Student: The target is an Hpt domain-containing protein from Gammaproteobacteria: MTELSPRAQVLQAQLLRRYLDSIPEKLTQLADAWAVVQASAWSADSLARLKTPVHRLAGSAGSYGLEEVGLAARTLDASLKVSGPTPEQQDEIEQQLETLLCALAVAQKKT

The starting design is an 80-residue minibinder: SRRAEYERMSKRELVRELARILGKLPGLRELFESPEELADYSREDLIFFIERLADDVDWDAPPDEEYIEAAERAVDRREA

Computed backbone of the complex, before any changes:
Amino acid sequence: MTELSPRAQVLQAQLLRRYLDSIPEKLTQLADAWAVVQASAWSADSLARLKTPVHRLAGSAGSYGLEEVGLAARTLDASLKVSGPTPEQQDEIEQQLETLLCALAVAQKKT
Amino acid sequence: SRRAEYERMSKRELVRELARILGKLPGLRELFESPEELADYSREDLIFFIERLADDVDWDAPPDEEYIEAAERAVDRREA
């Protein structure tokens, strides 16, 4: 584990704060995308729309020390690669999304 | 991997890459007091910031050449 300089540690804390402050917007984006998945009966377009913010979280959250968010996002991101999910896959995606939303809510409270 | 690519880069190249990223992220650039500050970071610090900021960049946005050049001049001055 590489130790950051004192100045870089200050900047890391500021970047983390900004990332955490963006969580409400991320939650709204996920909720809106999920509502479209439900309204469209799991259309391919709606799943692609949901995958975009999930994929970004999967790539970024671990870098900010939000390991639970990162794990939940990577799990869901992998499940969203499937086109035309079966009912069982749909149940898994819903559960994984709930897990991600929970992890984001927990991370938000730490601010 | 992107990490392996960054680890092959010189400090000057890392400073340029971070300056390029920050020039496309003016809101986040404000956290850095100046482009010259980038020359004071270690390679490890530079890679750390690049990895966290690169995913937020609109790569279609125009570069800020003055910012990049100022950071590069600072590296050159410190290595002279």

Which site are we considering?

Tutor: A mostly helical surface formed by the target's N-terminal stretch through Y19, together with its R56, G59, S60, S63 and Y64. The starting design has no reliable pose there. Every structure and outcome we discuss is computed, with nothing measured.

Student: How does the first trial, E37K, affect recognition of the target?

Tutor: Predicted recognition looks essentially the same. Reversing this charge in the binder's fourth helix leaves the pose uncertain.

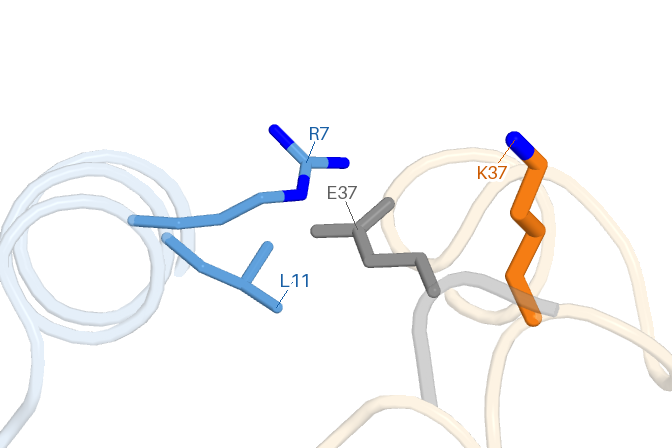
E37K near target R7 and L11, with the old side chain gray, the new one orange and target residues blue. The close-ups each come from a single predicted structure, whose polar contacts are dashed; the discussion ignores those that don't recur across predictions.

Student: Would F48H make a stronger or weaker binder?

Tutor: Neither; the prediction is comparable. Histidine puts a more polar ring in the fifth helix, but neither version docks convincingly.

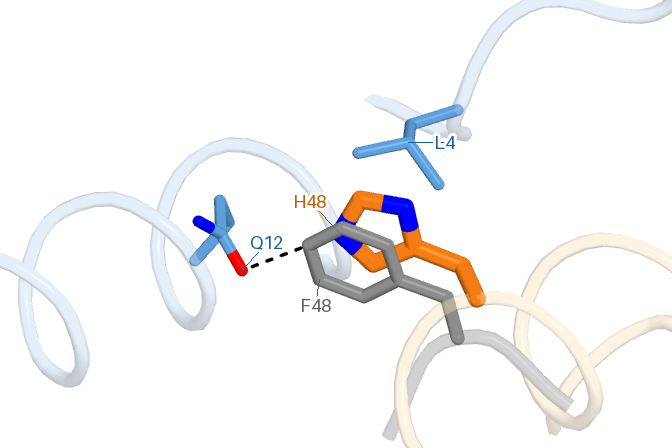
F48H with target L4 and Q12.

Student: Should E44S be avoided?

Tutor: Not necessarily; it is predicted to be neutral. Removing this charge from the fifth helix does not settle the pose.

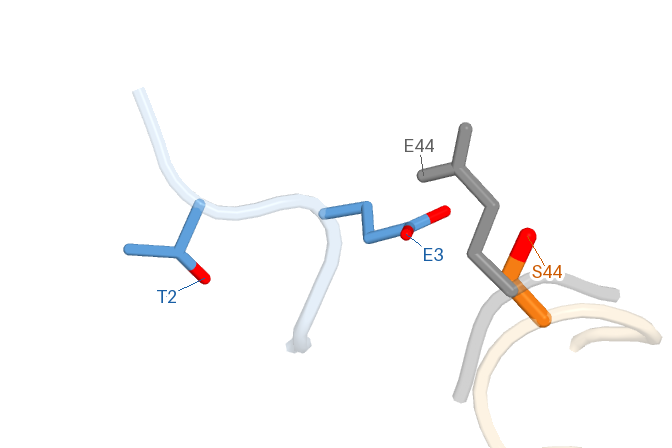
E44S with target T2 and E3.

Student: Does D45Y give the target a stronger partner?

Tutor: No, a weaker one is expected. A large aromatic replaces a short acid in the fifth helix, but with both poses uncertain, contacts cannot explain the drop.

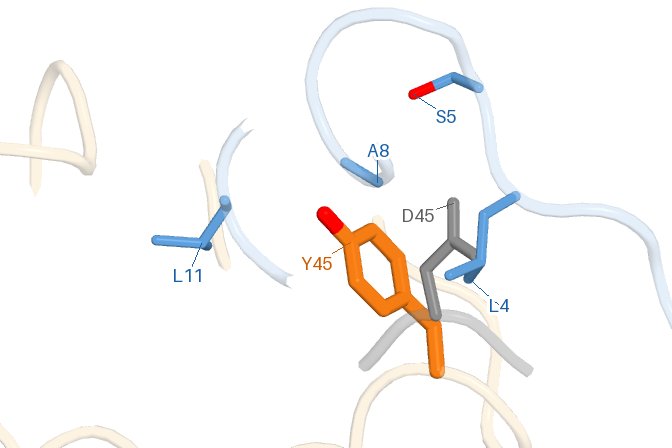
D45Y with target L4, S5, A8 and L11.

Student: Would ordering E37M get me a better binder?

Tutor: No, an equivalent one, as modelled. The complex now has a pose, but methionine only grazes the target's R7, and the mutation is not kept.

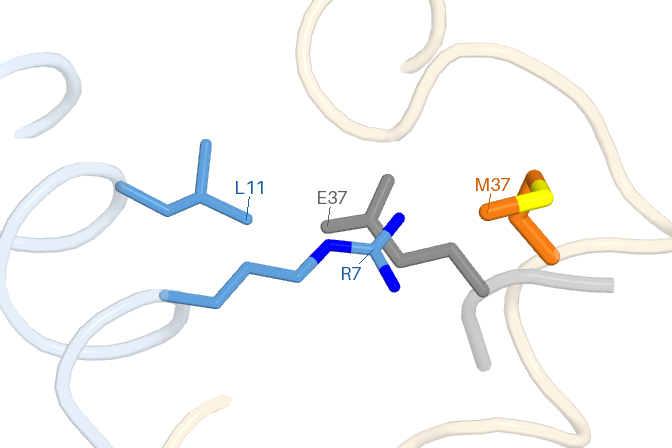
E37M with target R7 and L11.

Student: What does L53W do to recognition?

Tutor: Predicted recognition suffers. Tryptophan may be too bulky for this spot in the fifth helix, though there is no trustworthy pose to check that against.

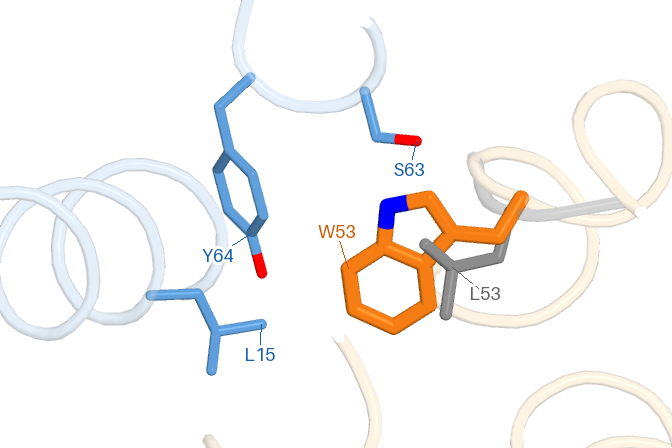
L53W with target L15, S63 and Y64, the old binder laid onto the new pose.

Student: Is the binder stronger or weaker with E37Q?

Tutor: Neither, by prediction. Glutamine keeps glutamate's shape without its charge and, like methionine, just brushes the target's R7.

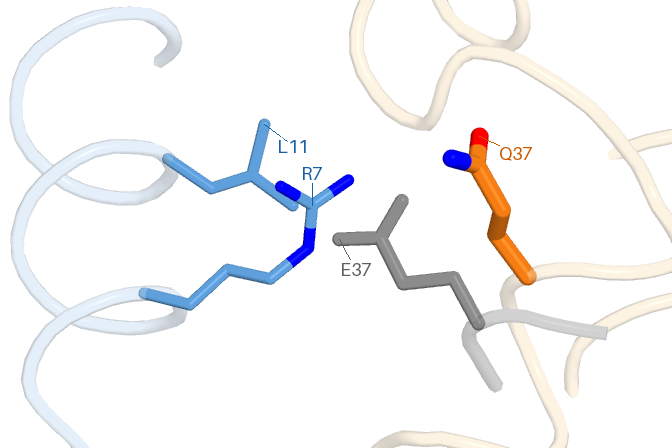
E37Q with target R7 and L11.

Student: Should I steer clear of G27Y?

Tutor: Not necessarily; the computed effect is neutral. Adding a ring to the third helix leaves the docking unresolved.

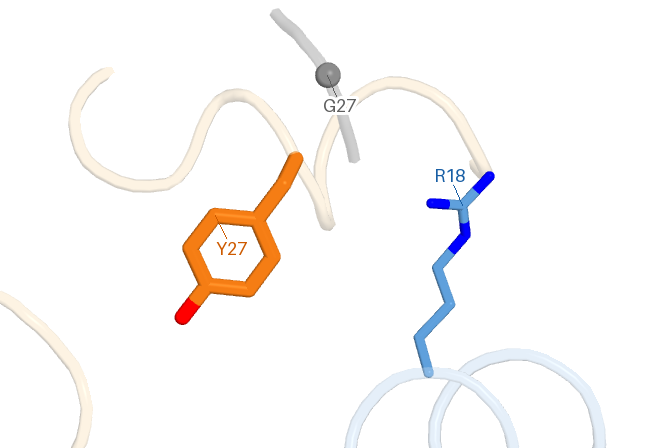
G27Y with target R18.

Student: Could you check whether E37F makes a stronger partner?

Tutor: It makes an equivalent one in the predictions, again without a dependable pose. Positive, polar and hydrophobic replacements here have all made little difference.

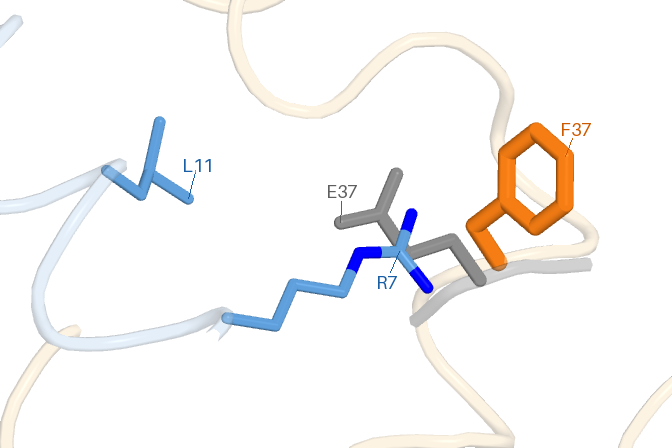
E37F with target R7 and L11.

Student: Would I get a better binder by ordering F48W?

Tutor: No, expect an equivalent one. The larger ring does not define a pose either, so the working design is still the starting sequence.

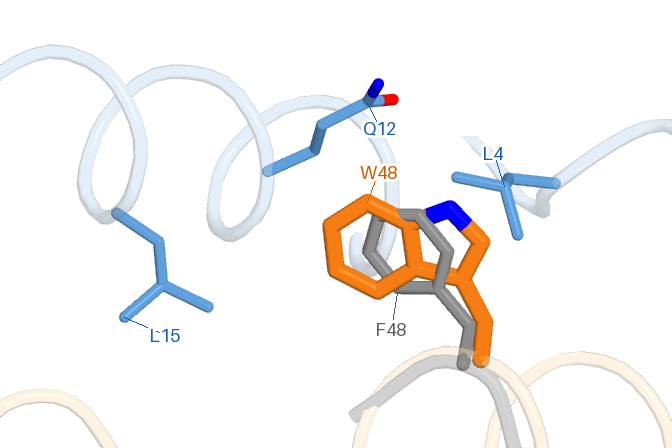
F48W with target L4, Q12 and L15.

Student: Can you help me understand how R52L affects recognition?

Tutor: Predicted recognition improves greatly. Where the arginine version had no clear pose, leucine in the fifth helix packs against the target's L15, S63 and Y64. The leucine and tyrosine there offer a greasy surface, which probably suits a compact hydrophobic side chain better than a long, charged one that is costly to bury. R52L enters the working design.

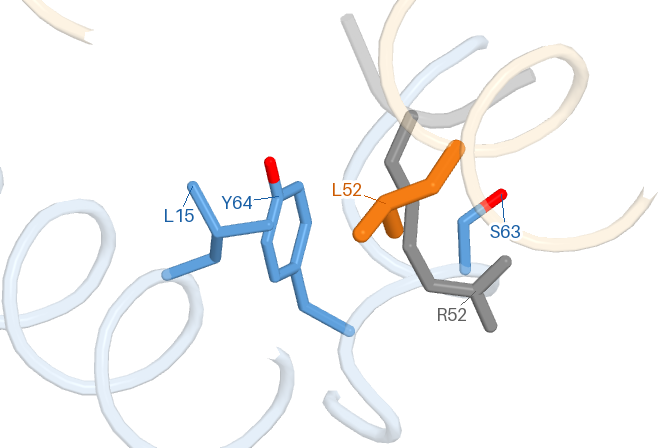
R52L with target L15, S63 and Y64.

Student: With that in place, is E33Q stronger or weaker?

Tutor: Neither; predicted binding is comparable. E33, in a binder loop, forms a salt bridge with the target's R7, while glutamine makes no lasting contact. The binder's L31 also loses its packing on target L11. The bridge seems dispensable, perhaps because water competes for exposed charges. E33 stays.

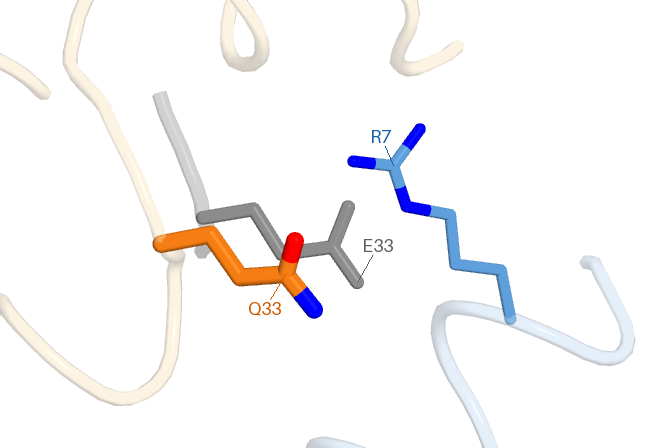
E33Q with target R7.

Student: Should D45Q be avoided?

Tutor: Yes, predicted binding drops sharply. In the working design, D45 hydrogen-bonds to both the backbone and side chain of the target's S5 and packs against its A8. With glutamine, the complex no longer has a reliable pose. Being polar is apparently not enough: aspartate's short reach and charge may both matter at the start of this target helix.

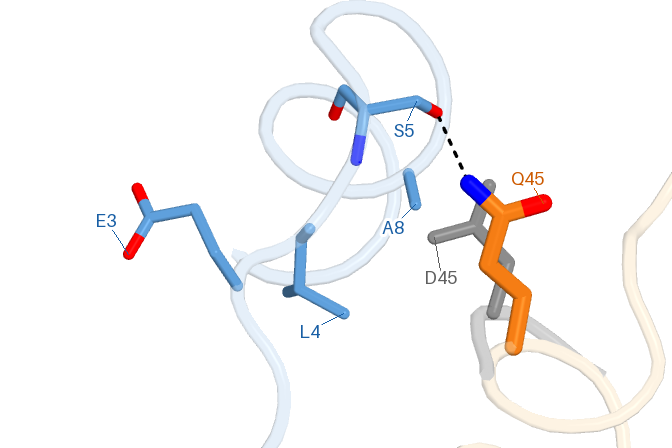
D45Q with target E3, L4, S5 and A8.

Student: Does D45F offer the target a stronger partner?

Tutor: No, a far weaker one is predicted, and the pose again becomes uncertain. Phenylalanine cannot make aspartate's hydrogen bonds to target S5. Tyrosine, glutamine and phenylalanine all fare worse, which suggests a need for this small acid.

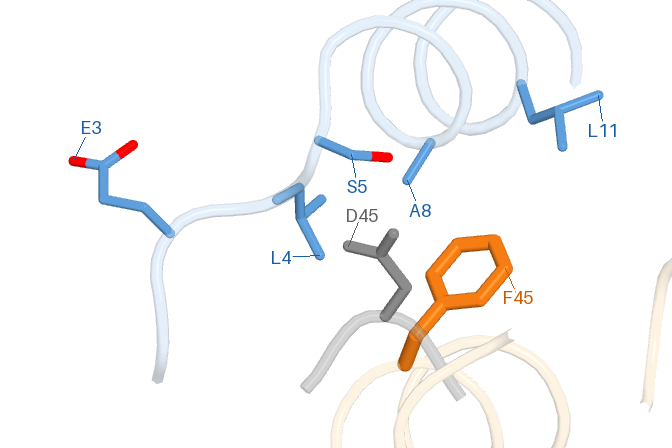
D45F with target E3, L4, S5, A8 and L11.

Student: Would ordering E44P improve on what I have?

Tutor: No, it is modelled as equivalent. Glutamate skims the target's M1 and proline skims its T2, so the position looks peripheral. Binder L31 again loses contact with target L11, at no evident cost. The working design is unchanged.

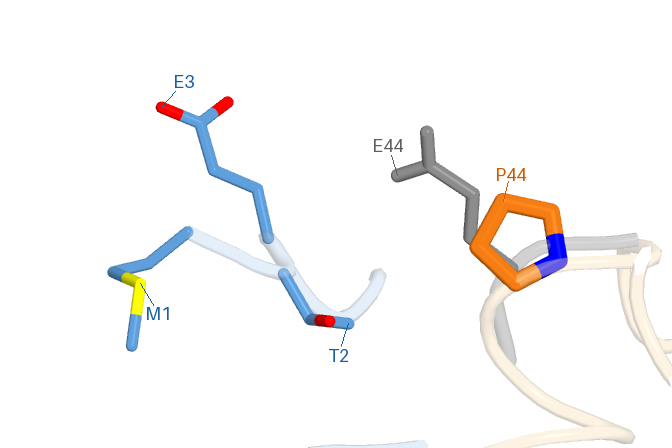
E44P with target M1, T2 and E3.

Student: What is the effect of D56E on recognition?

Tutor: Predicted recognition improves. The binder's aspartate, in the fifth helix, only lightly touches the target's R56, S60 and Y64. Glutamate packs against target Y19 and Y64 and hydrogen-bonds to Y64, while the binder's D55 gains packing on target S60. The charge is unchanged, so the extra methylene probably supplies the necessary reach. D56E joins R52L in the working design.

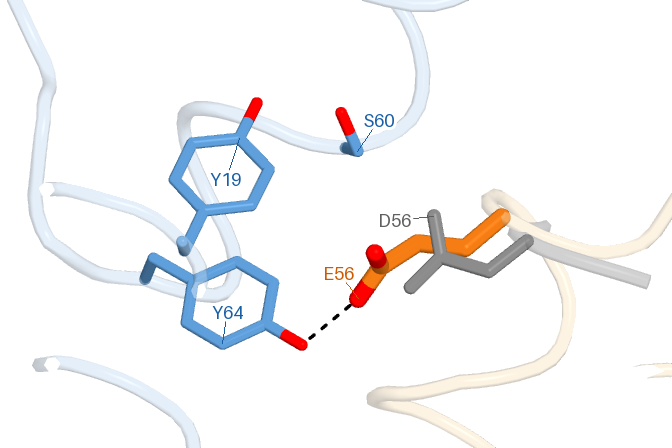
D56E with target Y19, S60 and Y64.

Student: Would you call the binder stronger or weaker after L28V?

Tutor: Stronger, according to the prediction. Leucine in the third helix packs on the target's L15, whereas valine packs on its R18. The binder's G27 loses a backbone hydrogen bond to R18, and the binder's E56 gains a salt bridge with it. The smaller side chain may let that arginine settle beside the glutamate, so the benefit could be partly indirect. L28V is kept.

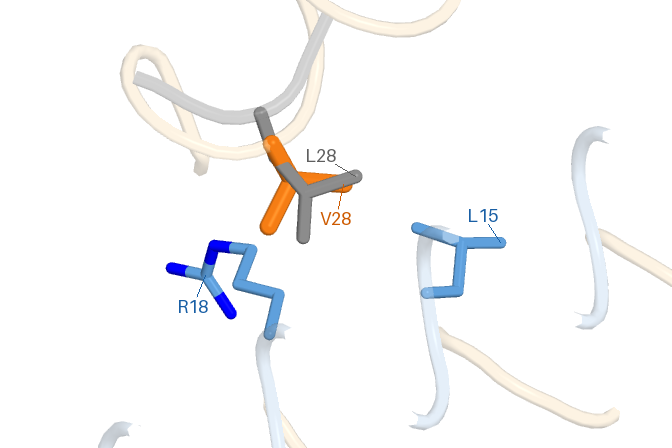
L28V with target L15 and R18.

Student: Which design is best overall?

Tutor: The one carrying L28V/R52L/D56E, which has a confidently modelled interface and is predicted to bind far better than the start: SRRAEYERMSKRELVRELARILGKLPGVRELFESPEELADYSREDLIFFIELLADEVDWDAPPDEEYIEAAERAVDRREA

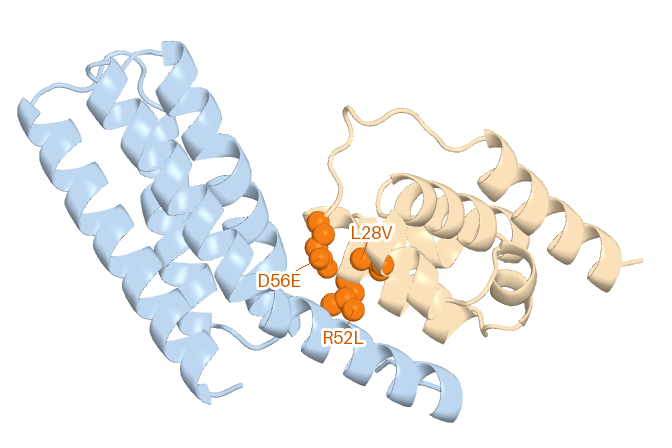
The whole final complex, with the target pale blue, the binder pale orange and side chains that differ from the start as orange spheres.

Student: So what does this target want from a binder?

Tutor: The predictions favor a hydrophobic center with well-placed acids at its edges. Leucine at binder position 52, against target L15, S63 and Y64, brings the largest gain. The binder's L31, F32, Y41 and F49 together cover the helix bearing target A8, L11 and L15, while its F48 rests on target L4 and Q12. Those contacts come from the final model, and their individual importance is not established.

At the edges, the predictions favor a short acid at binder position 45 for target S5, and a longer one at 56 for target R18, Y19 and Y64. Valine is preferred to leucine at 28, beside target R18. Binder positions 33 and 44 appear forgiving. The binder's E37 ends up in a salt bridge with target R7, but its replacements, like those at 27 and 48, are neutral in a design lacking a clear pose, so they say little about the final interface.

The predictions argue against arginine at binder position 52, glutamine or aromatic rings at 45 and, judging only from the starting design, tryptophan at 53.